The target is a NUDIX hydrolase from Listeria.

Target sequence: MREFSSDGEPISRNAPYGAVIVIFKKITGEILLLKRKKCTNNKWLWGPPYGSRKPFEDIDQCAIRELYEEVSVSPELVKVTEKEQWHLYVGFMEDNQLVNLSEEHDEFLWVSERALKEYIGNDIILFQLKLAIEYLGRKSNDNFG

Starting minibinder sequence: SIRAAIRRTARAIKSTDRDYHLVLAELEEEEKKGGGNLEELKRELRRLERKMEKLMKYLRKLKKKLEAEEAAAAAQ

Modelled complex:
């Protein structure tokens, strides 16, 4: 690794740039969306938990760290997709489990798949969510019990 | 406190990084369609790059200030 990026930069300059974490409620299948506090473009206002990778950080550890930082939970995560720019993870929470945002975190909602387009205005974010939903559908079909 | 400002600045950096990659993806889609918003998206990318540079510079300043304060406290 070249030295000029070694002095404590908070984000990686190399792919993958971050982790996308899609959390489902176990029974209802509702999806966790977070609202960004400082966003000037409504298309980016809502989205799943996401976090930028730190320099030299393992991307799986990035997903775990960022989810905990944003919502104070640590469910087991399954990696679903490795895209060049981001890796996608899925996790599950009990339907009655509370989400705890810090004072500086965005708002949150649990949203049905059907209602996603009412909140998600960016096609890349929508694509990420559809990948997670497809994973769930394949797993349900492949798993007989 | 300085530690709180560091945390807030690090969050702003991560948020700006996500915005940058979303705008870049939007630009790529508009280029495929031959869309009309290319110049606005390019301007937004440039704005986000400058914002990132400012945030990174500020974060480094905050970290140096924290080190100085901790060194002064340890000398007591």
């Amino acid at each position: 690794m070249r030295e000029f990026s070694s002095d404590g930069e908070p984000i990686s300059r190399n792919a993958p740039y971050g982790a996308v974490i899609v959390i489902f409620k176990k029974i209802t299948g509702e999806i966790l969306l977070l609202k960004r506090k400082k966003c000037t473009n409504n298309k980016w206002l809502w989205g799943p938990p996401y976090g930028s990778r730190k320099p030299f950080e393992d991307i799986d550890q990035c997903a775990i760290r960022e989810l905990y930082e944003e919502v104070s939970v640590s469910p087991e995560l399954v990696k679903v997709t490795e895209k060049e720019q981001w890796h996608l993870y899925v996790g599950f929470m009990e339907d009655n489990q509370l989400v705890n945002l810090s004072e500086e975190h965005d708002e949150f909602l649990w949203v049905s798949e059907r209602a996603l387009k009412e909140y998600i205005g960016n096609d890349i974010i929508l694509f990420q969510l559809k990948l997670a939903i497809e994973y769930l559908g394949r797993k349900s079909n492949d798993n007989f019990g | 406190s300085i530690r709180a400002a560091i945390r807030r600045t690090a969050r702003a950096i991560k948020s700006t990084d996500r915005d940058y990659h979303l705008v870049l993806a939007e630009l790529e889609e508009e280029e495929k369609k031959g869309g009309g918003n290319l110049e606005e998206l390019k301007r937004e990318l440039r704005r986000l790059e400058r914002k990132m540079e400012k945030l990174m510079k500020y974060l480094r300043k905050l970290k140096k200030k924290l080190e100085a304060e901790e060194a002064a406290a340890a000398a007591q």

All structures and changes in binding described here come from a computational model that assesses predicted interfaces, and none is measured.

## Design 1: position 41

The template, meaning the best design so far, is initially the starting sequence. The first mutation puts tyrosine in place of binder Leu41, a second-helix residue with no lasting target contact. By the model, this design is far less likely to bind, and it is set aside. No reliable complex emerges. Target contacts do not explain the loss, although the larger ring may disturb how the binder's helices fit together.

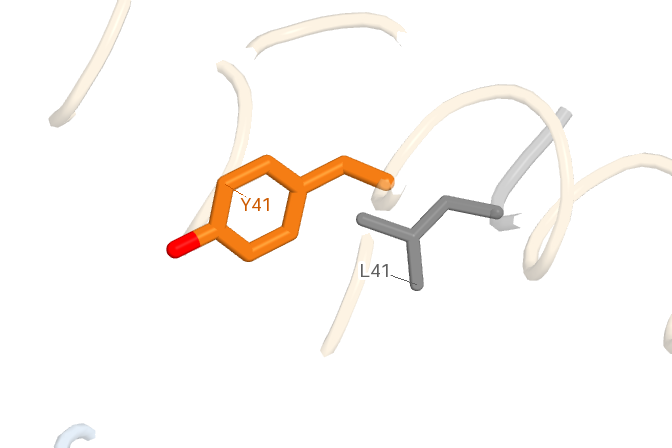
Tyrosine in place of binder Leu41, with no target residue near enough to draw; close-ups show old side chains gray, new ones orange and target residues blue. In every panel, a dashed line is a polar contact in that particular model; the description keeps to bonds found in a majority of the models.

## Design 2: position 26

Phenylalanine is tried in place of Glu26, which forms a salt bridge from the binder's first helix to target Lys43. The mutation is predicted to weaken binding and is dropped. The model cannot place the variant with confidence. A nonpolar ring probably suits this polar spot less well than a charged side chain.

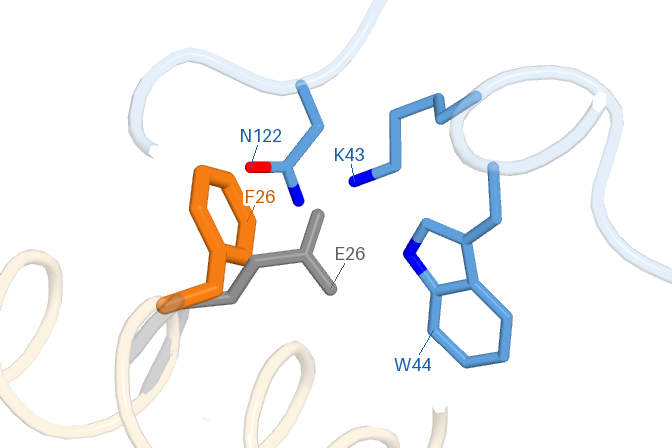
Phenylalanine in place of binder Glu26, overlaid on the template's pose near target Lys43, Trp44 and Asn122.

## Design 3: positions 11 and 26

The first helix receives glycine in place of Arg11 and aspartate in place of Glu26. Arg11 lies against target Glu104 and His105 and hydrogen-bonds to the Glu104 backbone, while Glu26 pairs with target Lys43. The combination is expected to hurt, so the template stays. Its binding mode is uncertain. Glycine may destabilize the helix and aspartate may have too little reach, but these effects cannot be separated.

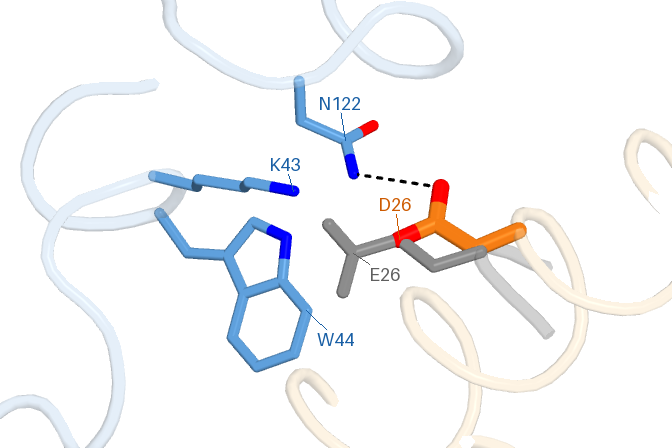
Aspartate in place of binder Glu26, with target Lys43, Trp44 and Asn122.

## Design 4: positions 13 and 18

Glycine goes in place of binder Ile13, which rests on target Pro10 and Ile11, and tyrosine in place of binder Arg18. That arginine lies along target Tyr50, hydrogen-bonds to the backbone of target Pro48 and sits near the like charge of target Arg36. The pair is predicted to be very harmful and is discarded. No dependable structure results. Glycine removes a hydrophobic contact and favors helix less, but this design alone cannot assign blame.

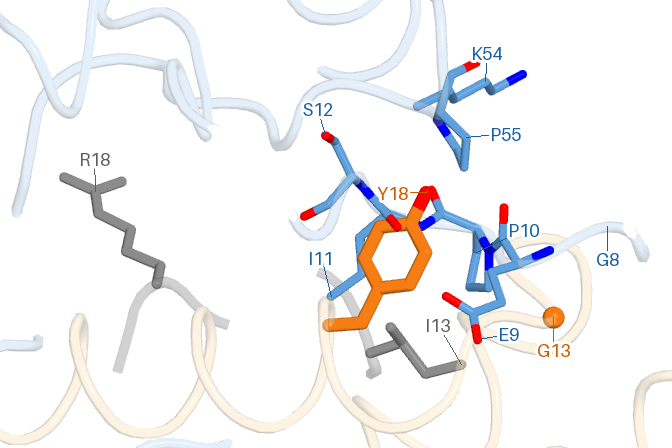
Glycine in place of binder Ile13 and tyrosine in place of Arg18, overlaid on the template's pose with target Gly8 to Ser12, Lys54 and Pro55.

## Design 5: position 22

Here the first helix carries phenylalanine in place of Leu22, which nestles against target Ile124 and Ile125. The model rates the variant less likely to bind, and leucine stays. The new contacts cannot be read reliably. Both residues are hydrophobic, so the ring's size or shape is the probable difficulty.

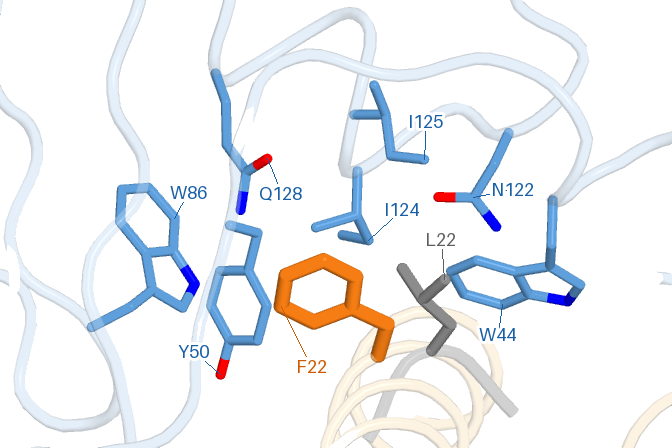
Phenylalanine in place of binder Leu22, among target residues including Trp44, Ile124 and Ile125.

## Design 6: position 18

This design has glutamate in place of binder Arg18, the neighbor of target Arg36, Pro48 and Tyr50. Binding is predicted to weaken sharply, and the mutation is rejected. The model finds no convincing placement. Although the charge reversal should relieve repulsion from Arg36, a shorter, acidic side chain is probably a poor partner for the Tyr50 ring.

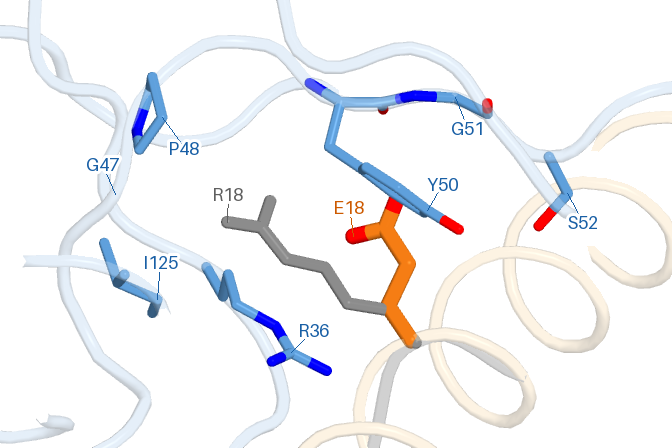
Glutamate in place of binder Arg18, overlaid on the template's pose near target Arg36, Pro48 and Tyr50.

## Design 7: position 8

Valine is introduced in place of Arg8, a first-helix residue that only grazes target Glu104. The mutation is predicted to be harmless but brings no gain, so it is not kept. Valine makes no persistent target contact, which suggests that the position contributes little to the interface.

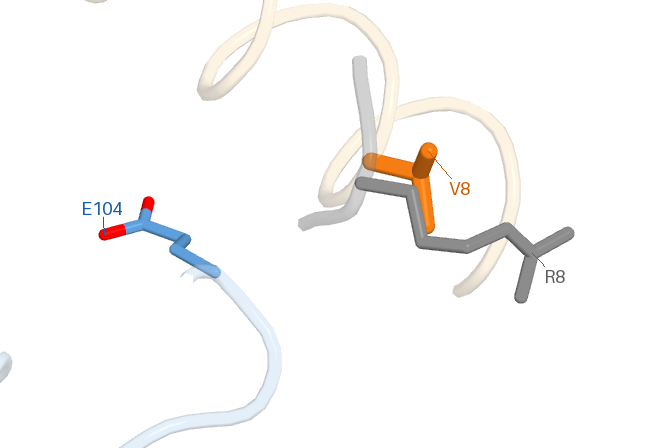
Valine in place of binder Arg8, with target Glu104.

## Design 8: position 17

The binder takes glutamate in place of Asp17, which touches target Ile11 and hydrogen-bonds to target Ser52. This is expected to hurt badly, and the template is retained. The complex is too uncertain to interpret. The charge is the same, so the extra methylene may push the carboxylate out of position for Ser52 and into less polar surroundings.

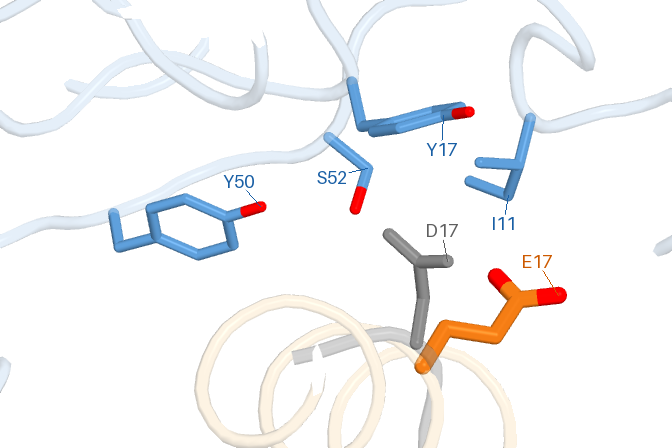
Glutamate in place of binder Asp17, with target Ile11, Tyr17, Tyr50 and Ser52.

## Design 9: position 26

Leucine is tested in place of binder Glu26, the salt-bridge partner of target Lys43. The design is much less likely to bind, by the model, and goes no further. It has no well-defined placement on the target. Together with the phenylalanine result, this suggests that hydrophobic side chains are unsuitable here.

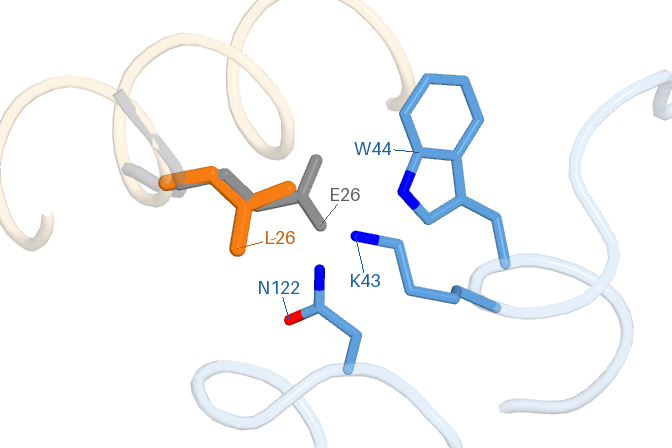
Leucine in place of binder Glu26, overlaid on the template's pose beside target Lys43, Trp44 and Asn122.

## Design 10: position 15

The mutation is glycine in place of binder Ser15, which hydrogen-bonds to target Arg36 through both side chain and backbone. Predicted binding is essentially unchanged, and serine stays. Glycine merely brushes Arg36. Elsewhere, binder Glu26 loses its salt bridge to target Lys43, and binder Lys14 no longer lies near the like charge of target Arg65. The lost bonds may be dispensable, or offset by reduced repulsion.

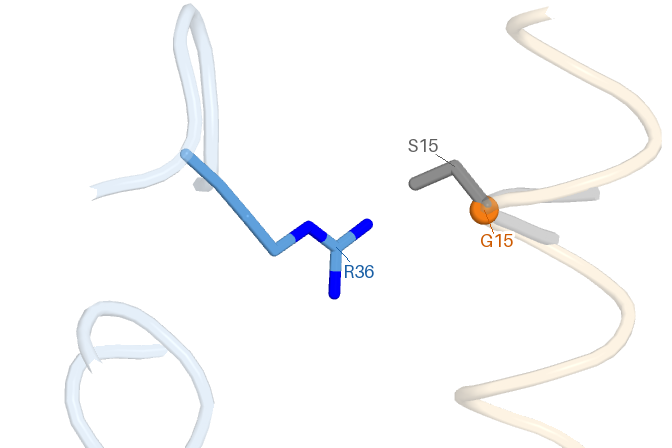
Glycine in place of binder Ser15, with target Arg36.

## Design 11: position 14

Arginine stands in place of binder Lys14, which forms salt bridges with target Glu66 and Glu69 and lies near target Arg65. The mutation is expected neither to help nor to hurt, and is not adopted. The binder shifts on the target. Arg14 now touches target Ile11, Ser52 and Lys54, with hydrogen bonds to the Glu9 backbone and Ser52, but lies close to the positive charges of Lys54 and Arg65. Binder Ala10 reaches target Gly8, and binder Arg18 bonds to the backbone of target Tyr50. These gains apparently balance the lost salt bridges.

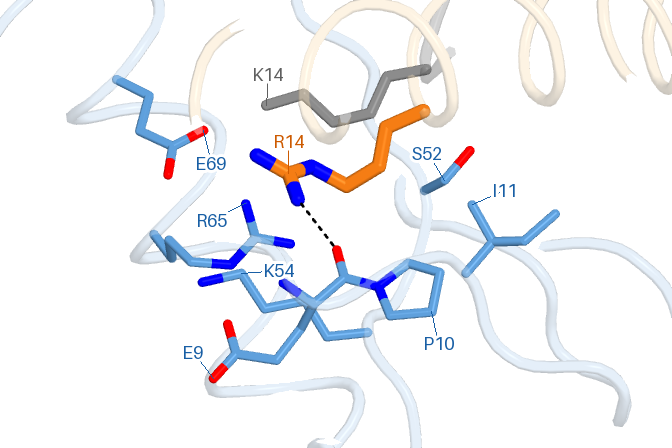
Arginine in place of binder Lys14, with target residues including Glu9, Ile11, Ser52, Lys54, Arg65 and Glu69.

## Design 12: positions 22 and 59

This design combines alanine in place of binder Leu22, which contacts target Ile124 and Ile125, with phenylalanine in place of Leu59, which meets target Pro10 from the second helix. The model predicts much weaker binding, and neither mutation is kept. No trustworthy arrangement is found. Alanine plausibly leaves a gap beside the isoleucines, although phenylalanine may also contribute.

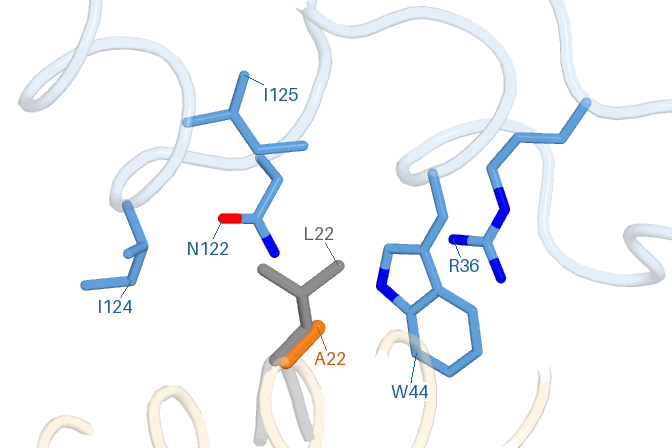
Alanine in place of binder Leu22, overlaid on the template's pose near target Trp44, Ile124 and Ile125.

## Design 13: position 52

The second helix receives leucine in place of Met52, which lies against target Ile11. The mutation is predicted to strengthen binding, and this design becomes the template. Leucine touches the same residue, while binder Lys14 loses its salt bridge to target Glu69, so the contacts do not explain the gain. A less flexible, branched side chain may fit Ile11 more snugly.

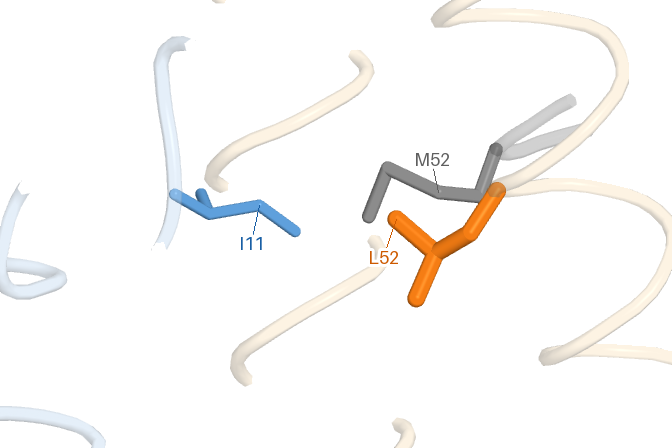
Leucine in place of binder Met52, with target Ile11.

## Design 14: positions 18 and 59

Tyrosine goes in place of both binder Arg18, which lies on target Tyr50 near target Arg36, and binder Leu59, which touches target Pro10. Together they are predicted to be helpful, and both join Leu52 in the template.

Tyr18 settles among target Val20, Tyr50 and Trp86 and hydrogen-bonds to target Gln128. Tyr59 keeps the Pro10 contact and bonds to the backbone of target Gly8. Binder Ser15 gains a hydrogen bond to target Asn42, binder Glu26 loses one to target Asn122, and binder Met56 moves from target Glu9 to Pro10. Each tyrosine supplies both nonpolar surface and a polar anchor, but neither can be credited alone. The result points to glycine at position 13 as the likelier problem in design 4, although the backgrounds differ.

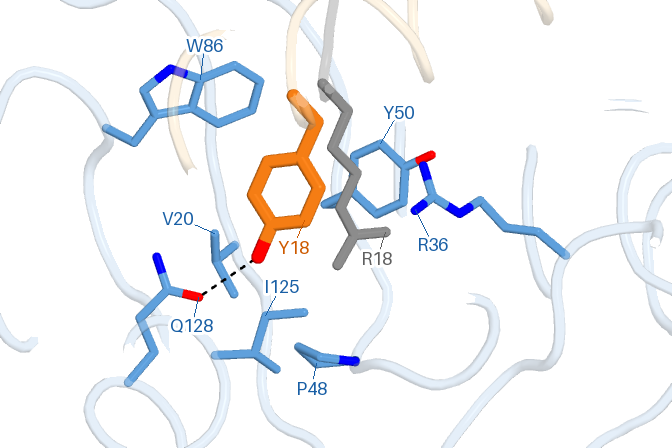
Tyrosine in place of binder Arg18, with target residues including Val20, Arg36, Tyr50, Trp86 and Gln128.

## Design 15: positions 20 and 59

Leucine in place of binder Tyr20, which has no regular target partner, accompanies alanine in place of binder Tyr59, which engages target Gly8 and Pro10. By the model, the design is far less likely to bind, and both tyrosines stay. Leu20 also makes no lasting contact. Ala59 exchanges Gly8 and Pro10 for target Phe4, and binder Ser15 loses its bond to target Asn42. Losing the hold on the Gly8 loop is a plausible cause, though Tyr20 may support the binder's own fold.

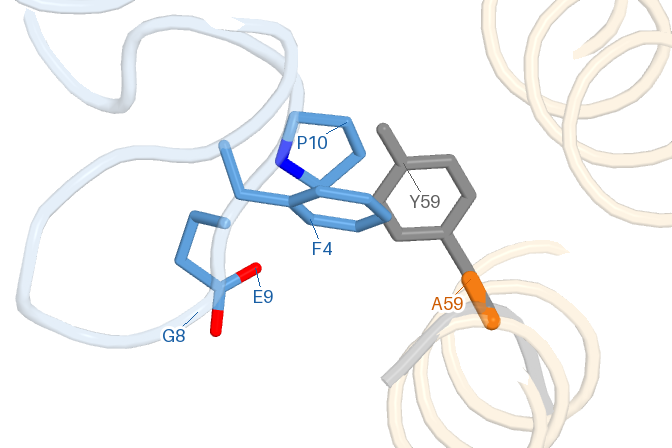
Alanine in place of binder Tyr59, with target Phe4, Gly8, Glu9 and Pro10.

## Design 16: position 17

Histidine is tried in place of binder Asp17, which contacts target Ile11 and hydrogen-bonds to target Ser52. The mutation is expected to help and is carried into the template. His17 preserves both interactions and also reaches target Tyr17 and Trp86. Binder Glu26 regains its salt bridge to target Lys43, while binder Ser15 loses hydrogen bonds to target Arg36 and Asn42. Unlike glutamate, histidine offers a ring to the aromatic neighbors while still satisfying Ser52, which probably accounts for the difference.

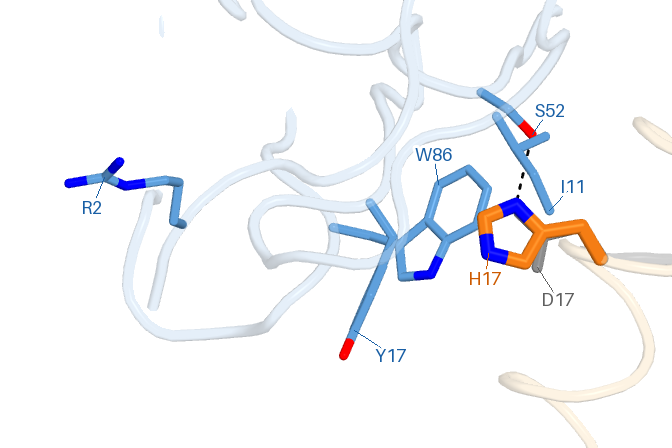
Histidine in place of binder Asp17, with target Arg2, Ile11, Tyr17, Ser52 and Trp86.

## Design 17: positions 11 and 26

The binder receives histidine in place of Arg11 and arginine in place of Glu26. In this template, Arg11 pairs with target Glu103 and touches Glu104, while Glu26 pairs with target Lys43 and touches Ile124. The pair is predicted to be neutral and is not retained. His11 lies against Glu104 and bonds to its backbone, Arg26 forms a salt bridge with target Asp123, and binder Arg7 takes over the pairing with Glu103. Substitute partners seem to compensate, so position 26 may accept a long side chain of either charge.

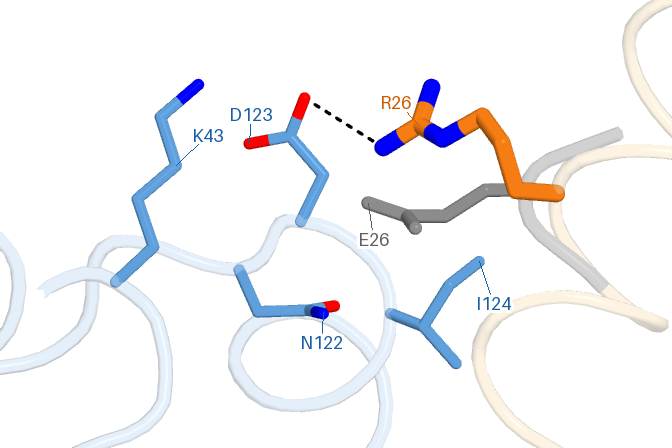
Arginine in place of binder Glu26, with target Lys43, Asn122, Asp123 and Ile124.

## Design 18: position 21

Phenylalanine is put in place of binder His21, which rests against target Tyr17 and Trp86. A large drop in binding is predicted, so histidine remains. Phe21 keeps both neighbors and adds target Tyr50, and binder Met56 reaches target Glu9, but binder Glu26 loses its bridge to target Lys43. These changes hardly explain so large an effect. The site may need a smaller, more polar ring.

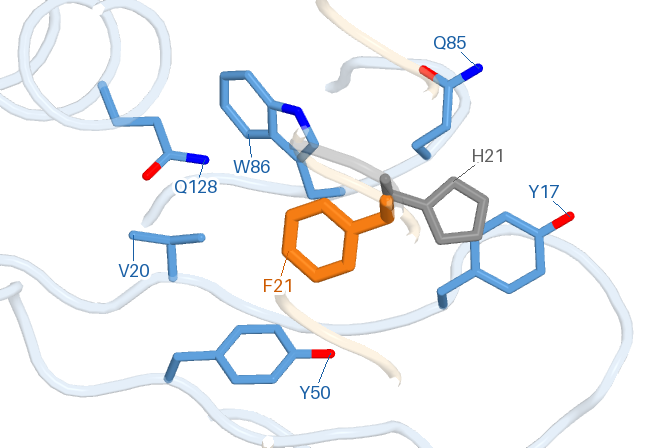
Phenylalanine in place of binder His21, among target residues including Tyr17, Tyr50 and Trp86.

## Design 19: positions 25 and 52

Leucine in place of binder Ala25, next to target Ile124, is combined with phenylalanine in place of binder Leu52, next to target Ile11. The combination is predicted to be harmful, and the template stands. Each new residue keeps its predecessor's partner, while binder Met56 loses contact with Ile11. Extra bulk at either position may crowd the interface without reaching new surface.

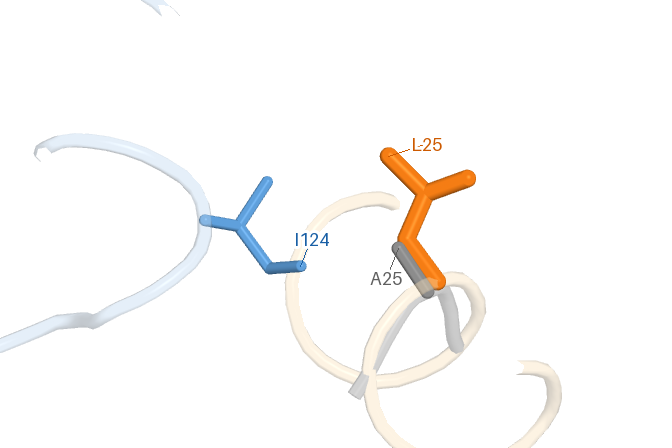
Leucine in place of binder Ala25, with target Ile124.

## The best design and the target's preferences

Design 16 is the best overall. It carries histidine in place of Asp17, tyrosine in place of Arg18 and Leu59, and leucine in place of Met52. By the model, it is far more likely to bind than the starting design, and its interface is predicted with confidence.

Final sequence: SIRAAIRRTARAIKSTHYDYHLVLAELEEEEKKGGGNLEELKRELRRLERKLEKLMKYYRKLKKKLEAEEAAAAAQ

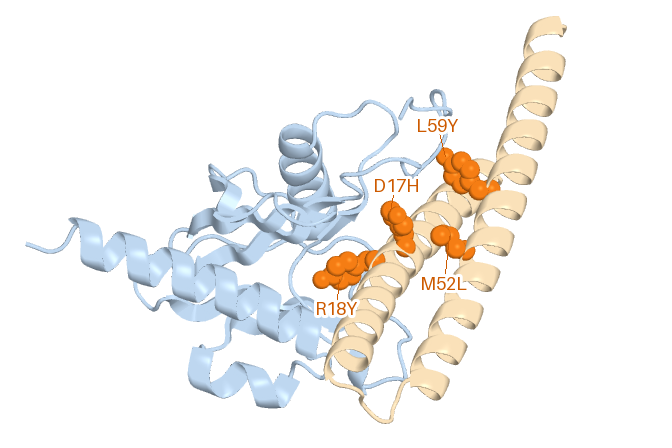
The final complex, with the target pale blue, the binder pale orange and side chains that differ from the start as orange spheres.

The predictions favor rings with polar groups in the middle of the binder's first helix. His17, Tyr18 and His21 gather around target Tyr17, Tyr50 and Trp86, with His17 bonding to target Ser52 and Tyr18 to target Gln128. Beside them, binder Leu22, Val23 and Ala25 give modestly sized nonpolar cover to target Trp44, Ile124 and Ile125. The target loop from Gly8 to Ile11 is met by hydrophobic binder residues Ile13, Leu52 and Met56, and by Tyr59, which also bonds to its backbone.

Charged residues complete the modelled interface. Binder Arg11 pairs with target Glu103, binder Lys14 with target Glu66, Glu70 and Glu104, binder Asp19 with target Arg36, and binder Glu26 with target Lys43. Several of these partners appear interchangeable, and binder positions 8 and 15 tolerate the mutations tried.

The predictions argue against glutamate at binder position 17 or 18, phenylalanine at 21 or 22, hydrophobic residues at 26 and tyrosine at 41. Less certainly, because the evidence comes from paired mutations, they also disfavor cutting back the side chains at 13, 22 or 59 and adding bulk at 25 or 52.